Reshaping a nanobody against a bacterial SnoaL-like protein

The surface this nanobody covers is a patch of strands and loops on a bacterial SnoaL-like domain-containing protein. Valine, leucine and proline side chains lie there among charged ones, offering both greasy and polar footholds.

Target sequence: MTVPTGPGDLAAVVDRLAIDDVLSSYAAGLDAQDWRLWRSIFVPEVVFDMQSVHGRPPVLEEIDKTVSVIRVQFAGFRATQHVIVNRRHTIEGDRAQVLATMQAWHWFDERCYTMFGYYDDKLVRTAEGWRLAEVQLNLTRTDGDPAVMKDAWRRGKELIANV

Starting nanobody: QVQLQESGGGLVQPGGSLRLSCAASGLSFAIYIRSWYRQAPGKERELVATTVTGTDFKQYADSVKGRFTISRDNAKNTVSLQMNSLKPEDTAVYYCNLRVFRGGSKLHYWGQGTQVTVSS

The predicted pose of the binder on its target:
């Protein structure tokens, strides 16, 4: 890794740090259930490619709809923890791609479901900073009881309906 | 000022092909959602195909899957719709659409439309 020596090199470093902050906020927003923070890291319509999870093709989705759905499921977990590391950036002008290792624990009471894999994400530079335009999750392995995910969804629906 | 210009419409026999193009000018946005819509007489405008710049994403209406292909030429700011195996039901005015995001708001831009007529 070379030390930056001019304005162009410094801009690339600033961009890498800013993109890393977006990915950190992705994890922090989910685990703290801070939906304002989590929503803020996306463009208004986002490509979600979760084919490795459920076999269905990628979708273009309003981010507010995505938040309204996942906040229900997350309300049903006892806890979650997302770790996003080993980031590798490709930055070209106002567009970026990031490969990042991910591991995520999901607890329903004492049961845990763990996902292992990596993100292959795409970002764009906006007037307000870098934002996620595509999230691609590539699962390589899972461990524990997958019913945790369904149980969290069911309990979350019950909890939101009583509010 | 963003302007969109469609071309490539016309009259074609069933089973034929046409290629629509939409050139865009005045773009200053980082991301563009490019879509084709169509409107047949007496019907509501319907989404036909969508692509997102900066991604490989493509999505099609069920009625055109396997027959239509959306593509981009980013250097020319052009999106195209290759329409194969055309049917009379595909007869419509086709509009290109551009969606962009500014300050959290979505902005839509529309072309004037190009007529596609499929008849013997």
């Amino acid at each position: 890794m070379t030390v930056p020596t001019g304005p162009g090199d410094l801009a690339a470093v600033v961009d890498r740090l800013a993109i890393d902050d977006v990915l950190s906020s992705y994890a922090a927003g989910l685990d703290a259930q801070d939906w304002r923070l989590w929503r803020s890291i996306f463009v208004p319509e986002v490509v979600f490619d979760m084919q490795s999870v459920h076999g269905r093709p990628p979708v273009l989705e309003e981010i507010d709809k995505t938040v309204s759905v996942i906040r229900v499921q997350f309300a049903g977990f006892r806890a979650t923890q997302h770790v996003i590391v080993n980031r590798r950036h490709t930055i070209e002008g106002d567009r970026a791609q990031v490969l990042a290792t991910m591991q995520a624990w999901h607890w329903f009471d004492e049961r845990c479901y763990t996902m292992f894999g990596y993100y292959d994400d795409k970002l764009v530079r906006t007037a307000e900073g870098w934002r996620l335009a595509e999230v691609q999750l590539n699962l390589t392995r899972t461990d524990g009881d997958p019913a945790v995910m369904k149980d969290a969804w069911r309990r979350g629906k019950e909890l939101i309906a009583n509010v | 000022q963003v302007q969109l210009q469609e071309s490539g419409g016309g009259l074609v026999q069933p089973g034929g092909s046409l290629r629509l193009s939409c050139a865009a000018s005045g773009l200053s946005f980082a991301i563009y959602i490019r879509s084709w819509y169509r409107q047949a007489p007496g019907k509501e405008r319907e989404l036909v195909a969508t692509t997102v710049t900066g991604t490989d994403f493509k999505q099609y209406a069920d009625s055109v899957k396997g027959r239509f292909t959306i593509s981009r030429d980013n250097a020319k700011n052009t999106v195209s719709l290759q329409m194969n195996s055309l049917k009379p039901e595909d007869t419509a005015v086709y509009y290109c659409n551009l969606r962009v995001f500014r300050g959290g708001s979505k902005l839509h831009y529309w072309g004037q439309g190009t007529q596609v007529t499929v008849s013997s």

All structures and outcomes here come from a model, and experiments might tell a different story. Residues are numbered sequentially along each chain, not by an antibody scheme.

The nanobody starts with all three binding loops engaged. Its Ile33 in CDR1 rests on target Glu45 and Leu60, its Phe57 in CDR2 covers a hydrophobic patch, and its Arg99 and Lys106 in CDR3 form salt bridges with target Glu45. Each round changes the working design, the best nanobody so far, and only improvements are carried forward.

Round 1: what do Asp56Gly + Gly103Gln do?

Prediction: binding is about the same, so the starting design stays. In CDR2, position 56 grazes target Glu134 with or without its acid. In CDR3, Gln103 brushes target Ala127 as well as Glu128, but gains no real hold.

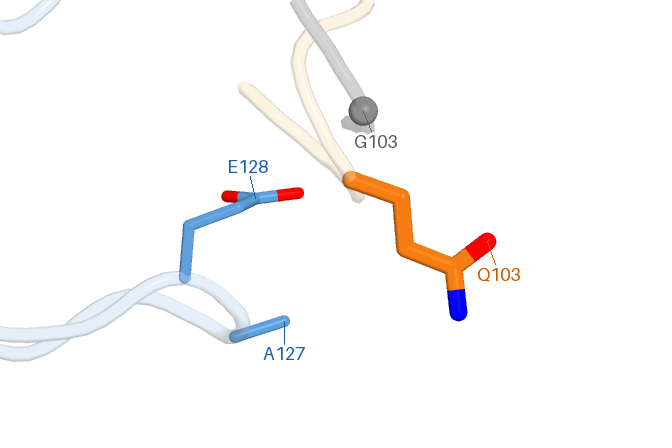
Gly103Gln beside target Ala127 and Glu128, with the old side chain gray, the new one orange and target residues blue. Dashes in these pictures mark polar contacts in a single prediction; the description keeps to bonds found in a majority of the models.

Round 2: how about Thr53Asp + Thr55Trp + Gly103Met?

Prediction: the nanobody is far less likely to bind. In CDR2, Thr53 had skimmed target Arg95, and Thr55 had rested on target Lys122 and Glu134. The variant cannot be placed reliably, so its contacts are unknown. Tryptophan may be too bulky here, though any of the changes could be responsible.

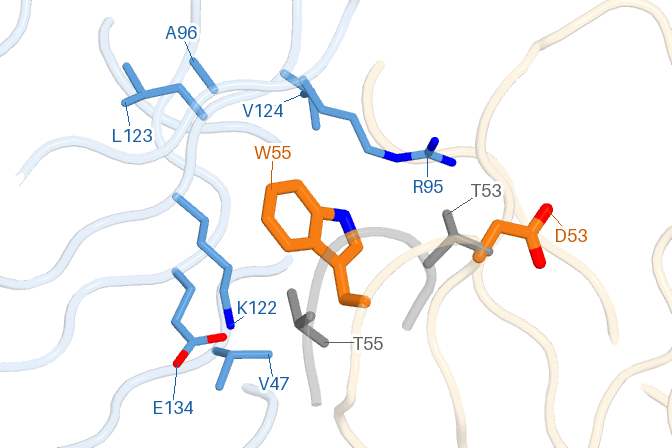
Thr55Trp and Thr53Asp, with target residues including Arg95, Lys122 and Glu134.

Round 3: what follows from Arg102Asp + Gly104Ser?

Prediction: binding strengthens, and both CDR3 changes join the working design. Position 102 has no lasting contact before or after, and Ser104 grazes target Pro44 and Glu128 just as glycine did. The contacts do not explain the gain.

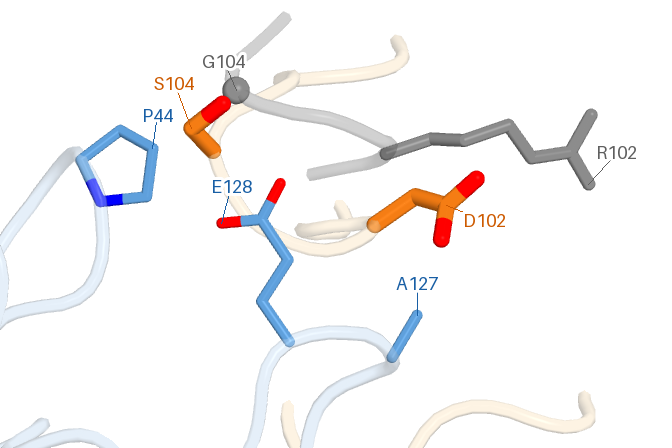
Gly104Ser and Arg102Asp with target Pro44, Ala127 and Glu128.

Round 4: what happens with Phe57Leu + Gly103Asp?

Prediction: binding weakens sharply. Phe57 had spread across target Val47, Pro58, Val59 and Leu60, and the model finds no dependable placement for the variant. Leucine may cover that patch less well, or Asp103 may be repelled by target Glu128.

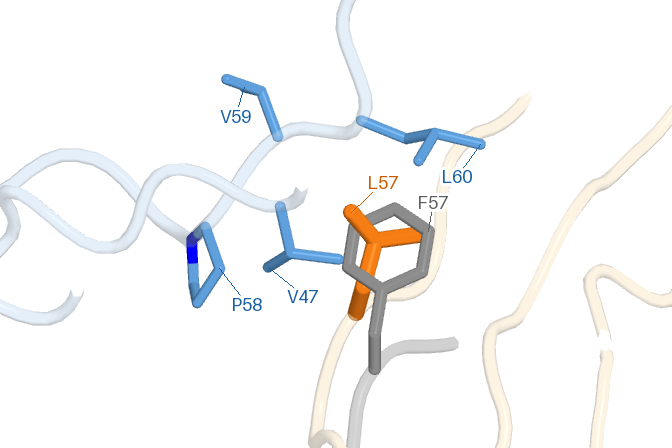
Phe57Leu with target Val47, Pro58, Val59 and Leu60.

Round 5: and Gly103Tyr alone?

Prediction: this design is less likely to bind. Where glycine only skimmed target Pro44 and Glu128, tyrosine presses against target Ala127 and Glu128. The added contact does not pay, perhaps because the loop accommodates a large ring poorly.

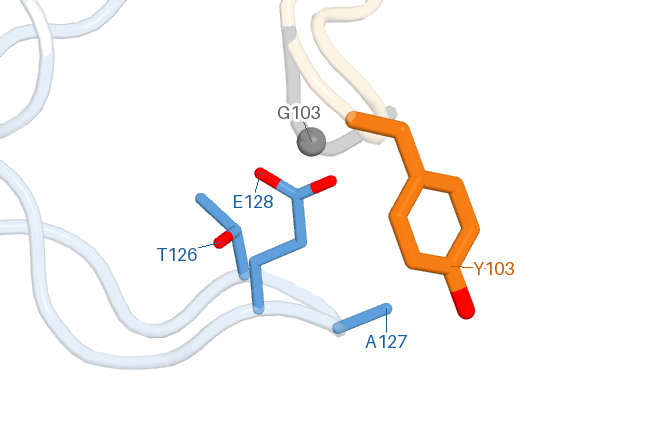
Gly103Tyr beside target Thr126, Ala127 and Glu128.

Round 6: how do Phe101Ser + Gly103Leu fare?

Prediction: the pair weakens binding. In CDR3, Phe101 had covered target Val43, Pro44 and Glu45. Serine keeps the Val43 contact and hydrogen-bonds to the Glu45 backbone, while Leu103 settles against target Glu128. The nanobody's Lys106 also loses its salt bridge to target Glu45. The new contacts seem a poor trade, although neither change is isolated.

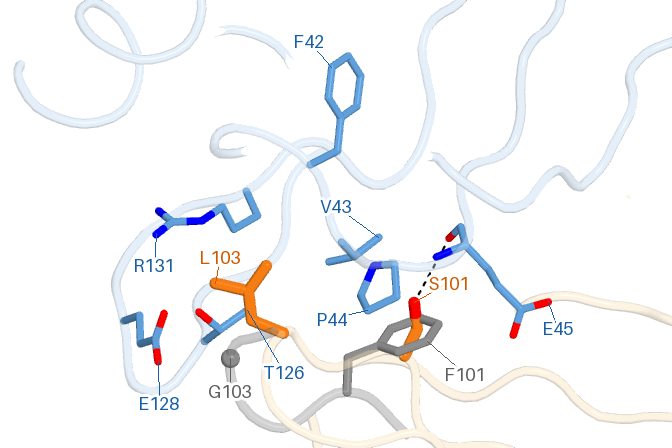
Phe101Ser and Gly103Leu, with target residues including Val43, Pro44, Glu45 and Glu128.

Round 7: what about Ala30Pro + Phe101Ile?

Prediction: binding becomes less likely. In CDR1, Ala30 had touched target Val124 and made a backbone hydrogen bond to target Arg95, whereas proline merely brushes target Arg125. Ile101 keeps target Val43 and reaches Thr126 but leaves Pro44 and Glu45. Either change could carry the cost.

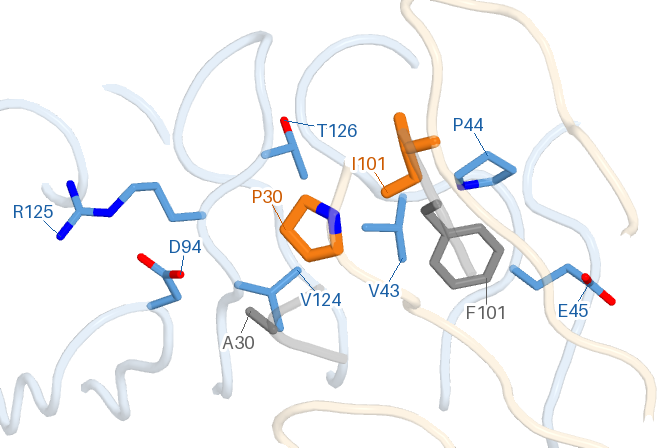
Phe101Ile and Ala30Pro, with target residues including Val43, Val124, Arg125 and Thr126.

Round 8: what does Phe101Leu do by itself?

Prediction: it weakens binding. Leucine still meets target Val43 and Glu45 but misses Pro44, and the nanobody's Lys106 loses its salt bridges to target Glu45 and Glu62. This suggests that being hydrophobic is not enough here, and that the broad, flat ring matters.

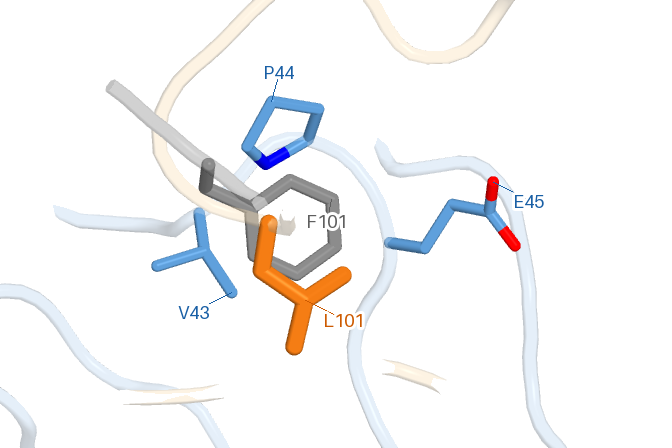
Phe101Leu with target Val43, Pro44 and Glu45.

Round 9: where do Ala30Pro + Thr53Ser + Thr55Ser lead?

Prediction: binding strengthens greatly, making this the working design. Pro30 trades alanine's contacts with target Arg95 and Val124 for one with Asp94, and Ser53 grazes target Arg95 as threonine did. Where Thr55 simply leaned on target Glu134, Ser55 hydrogen-bonds to it through both backbone and side chain.

The nanobody's Tyr32 also bonds to that glutamate and lies against target Val124 and Ala133, while its Ile31 leaves Val124. A carboxylate is a good hydrogen-bond acceptor, so these donors plausibly help, but the credit belongs to the changes as a group.

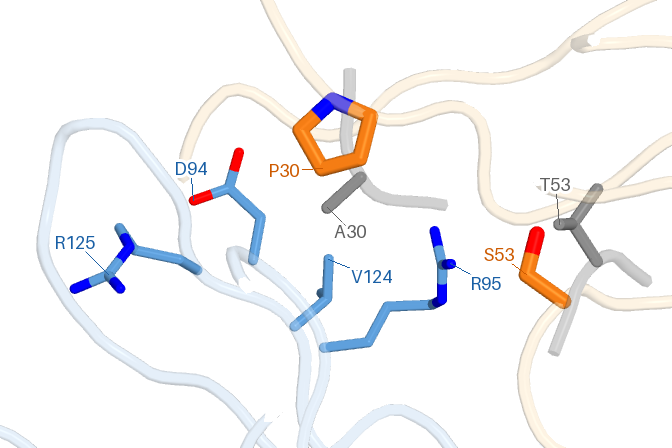
Ala30Pro and Thr53Ser with target Asp94, Arg95, Val124 and Arg125.

Round 10: what is the effect of Arg34Met?

Prediction: the nanobody is less likely to bind. Neither side chain at this CDR1 position holds a contact with the target, so the effect looks indirect. The nanobody's Tyr32 leaves target Val124, Ala133 and Glu134, while its Pro30 and Ser53 gain hydrogen bonds to target Arg95.

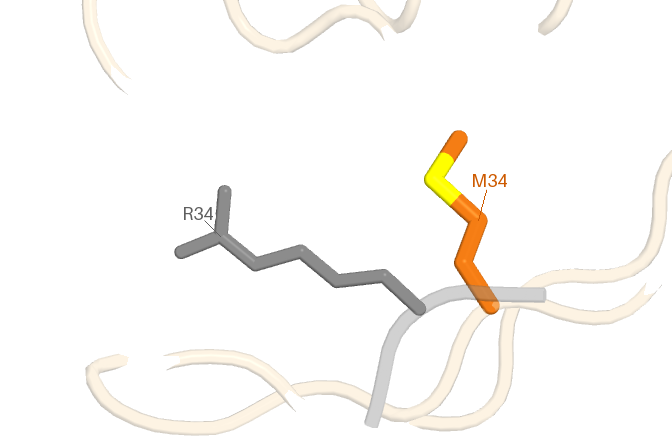
Arg34Met, with no target residue near enough to draw.

Round 11: how about Asp56Arg + Ser105Thr?

Prediction: together they weaken binding. Position 56 stays free of the target, and position 105 in CDR3 still just skims target Pro44. The nanobody's Tyr32 and Gly54, however, lose their hydrogen bonds to target Glu134, which may contribute.

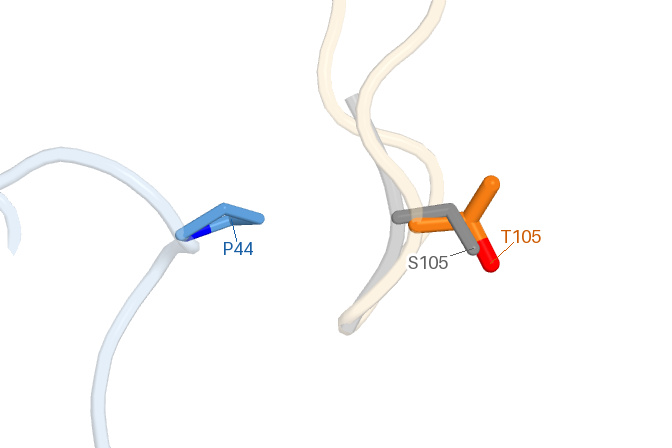
Ser105Thr beside target Pro44.

Round 12: what comes of Gly54Arg?

Prediction: binding weakens. Arginine keeps glycine's backbone hydrogen bond to target Glu134, adds a salt bridge to target Glu92 and lies along target Lys122. CDR1 contacts rearrange too. Glycine allows backbone shapes that other residues resist, and that freedom may be worth more to CDR2 than the charge pair.

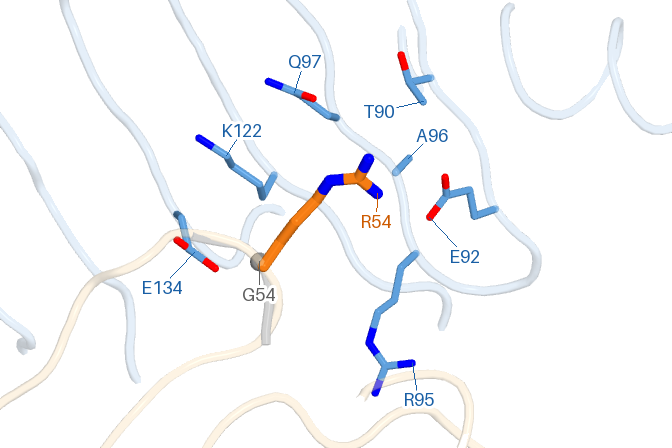
Gly54Arg, with target residues including Glu92, Lys122 and Glu134.

Round 13: what do Ile31Leu + Phe101Ile + Ser105Thr bring?

Prediction: the variant is less likely to bind. Leu31 reaches target Val43 and Val124, where isoleucine had no stable contact, but the nanobody's Tyr32 loses its place on target Val124, Ala133 and Glu134. Ile101 gives up target Glu45, and Thr105 drifts from target Pro44. Removing the ring at 101 is again a suspect.

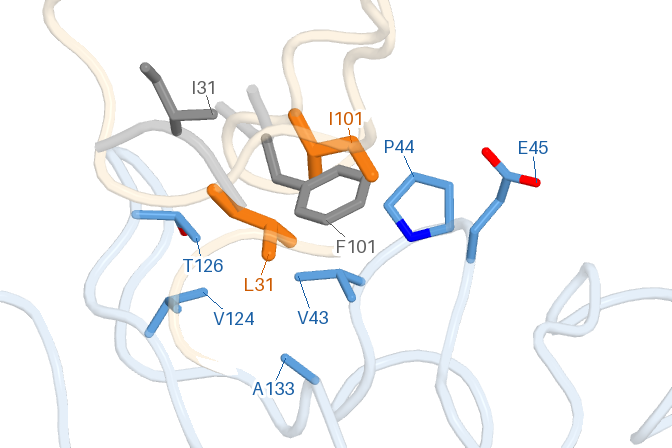
Phe101Ile and Ile31Leu, with target residues including Val43, Pro44, Glu45 and Val124.

Round 14: and Asp102Gly?

Prediction: this change weakens binding. Both residues only brush target Thr126, Ala127 and Glu128, though the nanobody's Tyr32 lets go of target Glu134. Aspartate may help shape CDR3, but its own contacts offer no explanation.

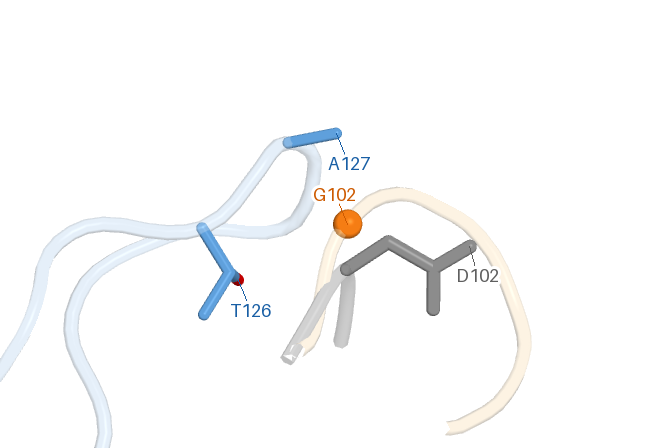
Asp102Gly beside target Thr126 and Ala127.

Round 15: what happens with Ser28Thr?

Prediction: binding becomes more likely, and the working design takes the change. Serine had no regular partner, while threonine lightly touches target Asp94. Nearby in CDR1, Phe29 gains target Thr126, Pro30 gains target Arg95, and Tyr32 moves to target Val43 from Val124, Ala133 and Glu134. The same shifts accompany the loss in round 12, so they cannot alone explain this gain. Tyr32's bond to target Glu134 also appears dispensable.

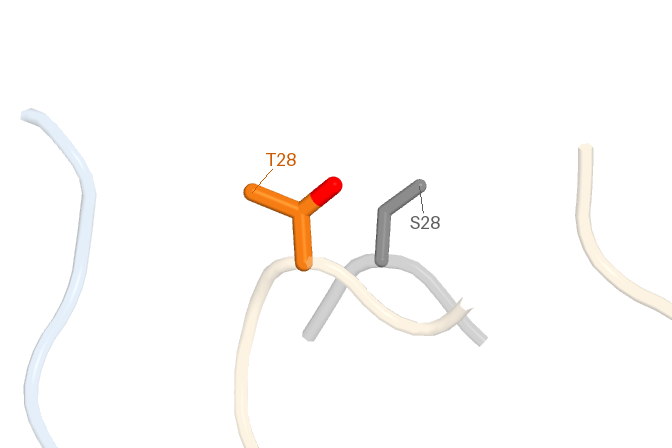
Ser28Thr, with no target residue close enough to show.

Round 16: how do Pro30Arg + Gly103Tyr fare?

Prediction: binding is much weaker. Pro30 had nestled against target Asp94, Arg95 and Val124. Arginine forms a salt bridge with Asp94 but brings its positive charge close to target Arg125. Tyr103 again presses on target Ala127 and Glu128, where glycine made only glancing contact with that loop. The whole nanobody shifts, and its Phe29 leaves target Thr126 and Ala127. Repulsion and bulk may both contribute.

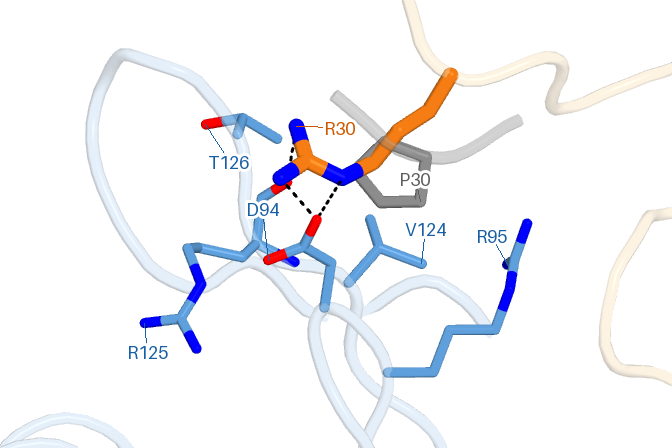
Pro30Arg, with target residues including Asp94, Arg95, Val124 and Arg125.

The best design is the one from round 15, carrying Ser28Thr + Ala30Pro + Thr53Ser + Thr55Ser + Arg102Asp + Gly104Ser. By the model, it is far more likely to bind than the start, and its interface is predicted with confidence.

Final nanobody: QVQLQESGGGLVQPGGSLRLSCAASGLTFPIYIRSWYRQAPGKERELVATTVSGSDFKQYADSVKGRFTISRDNAKNTVSLQMNSLKPEDTAVYYCNLRVFDGSSKLHYWGQGTQVTVSS

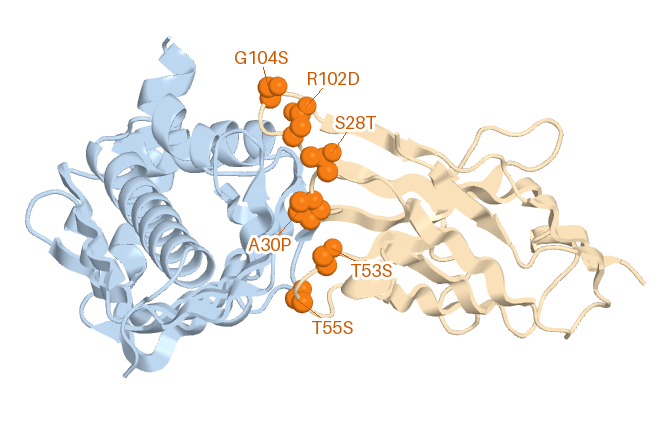
The final complex, with the target pale blue, the nanobody pale orange and side chains that differ from the start as orange spheres.

For this target, the predictions favor aromatic rings over the hydrophobic patches: nanobody Phe57 on target Val47 and Pro58 through Leu60, and nanobody Phe101 on target Val43 and Pro44. The evidence is firmer at 101, where a lone change tests it. They also favor partners for the target's glutamates, with positive Arg99 and Lys106 at target Glu45, and small Gly54 and Ser55 hydrogen-bonding to target Glu134.

Around that core, the favored nanobody has Thr28, Phe29 and Pro30 toward the target's Asp94 and Thr126. It keeps Arg34, despite the like charge of target Arg95 nearby, and Asp102, whose backbone ends up bonded to that of target Ala127. The predictions argue against shrinking the rings, against arginine at 54 and tyrosine at 103, and, less certainly, against tryptophan at 55 and arginine at 30. An added contact, even a salt bridge, is not enough to make a better design.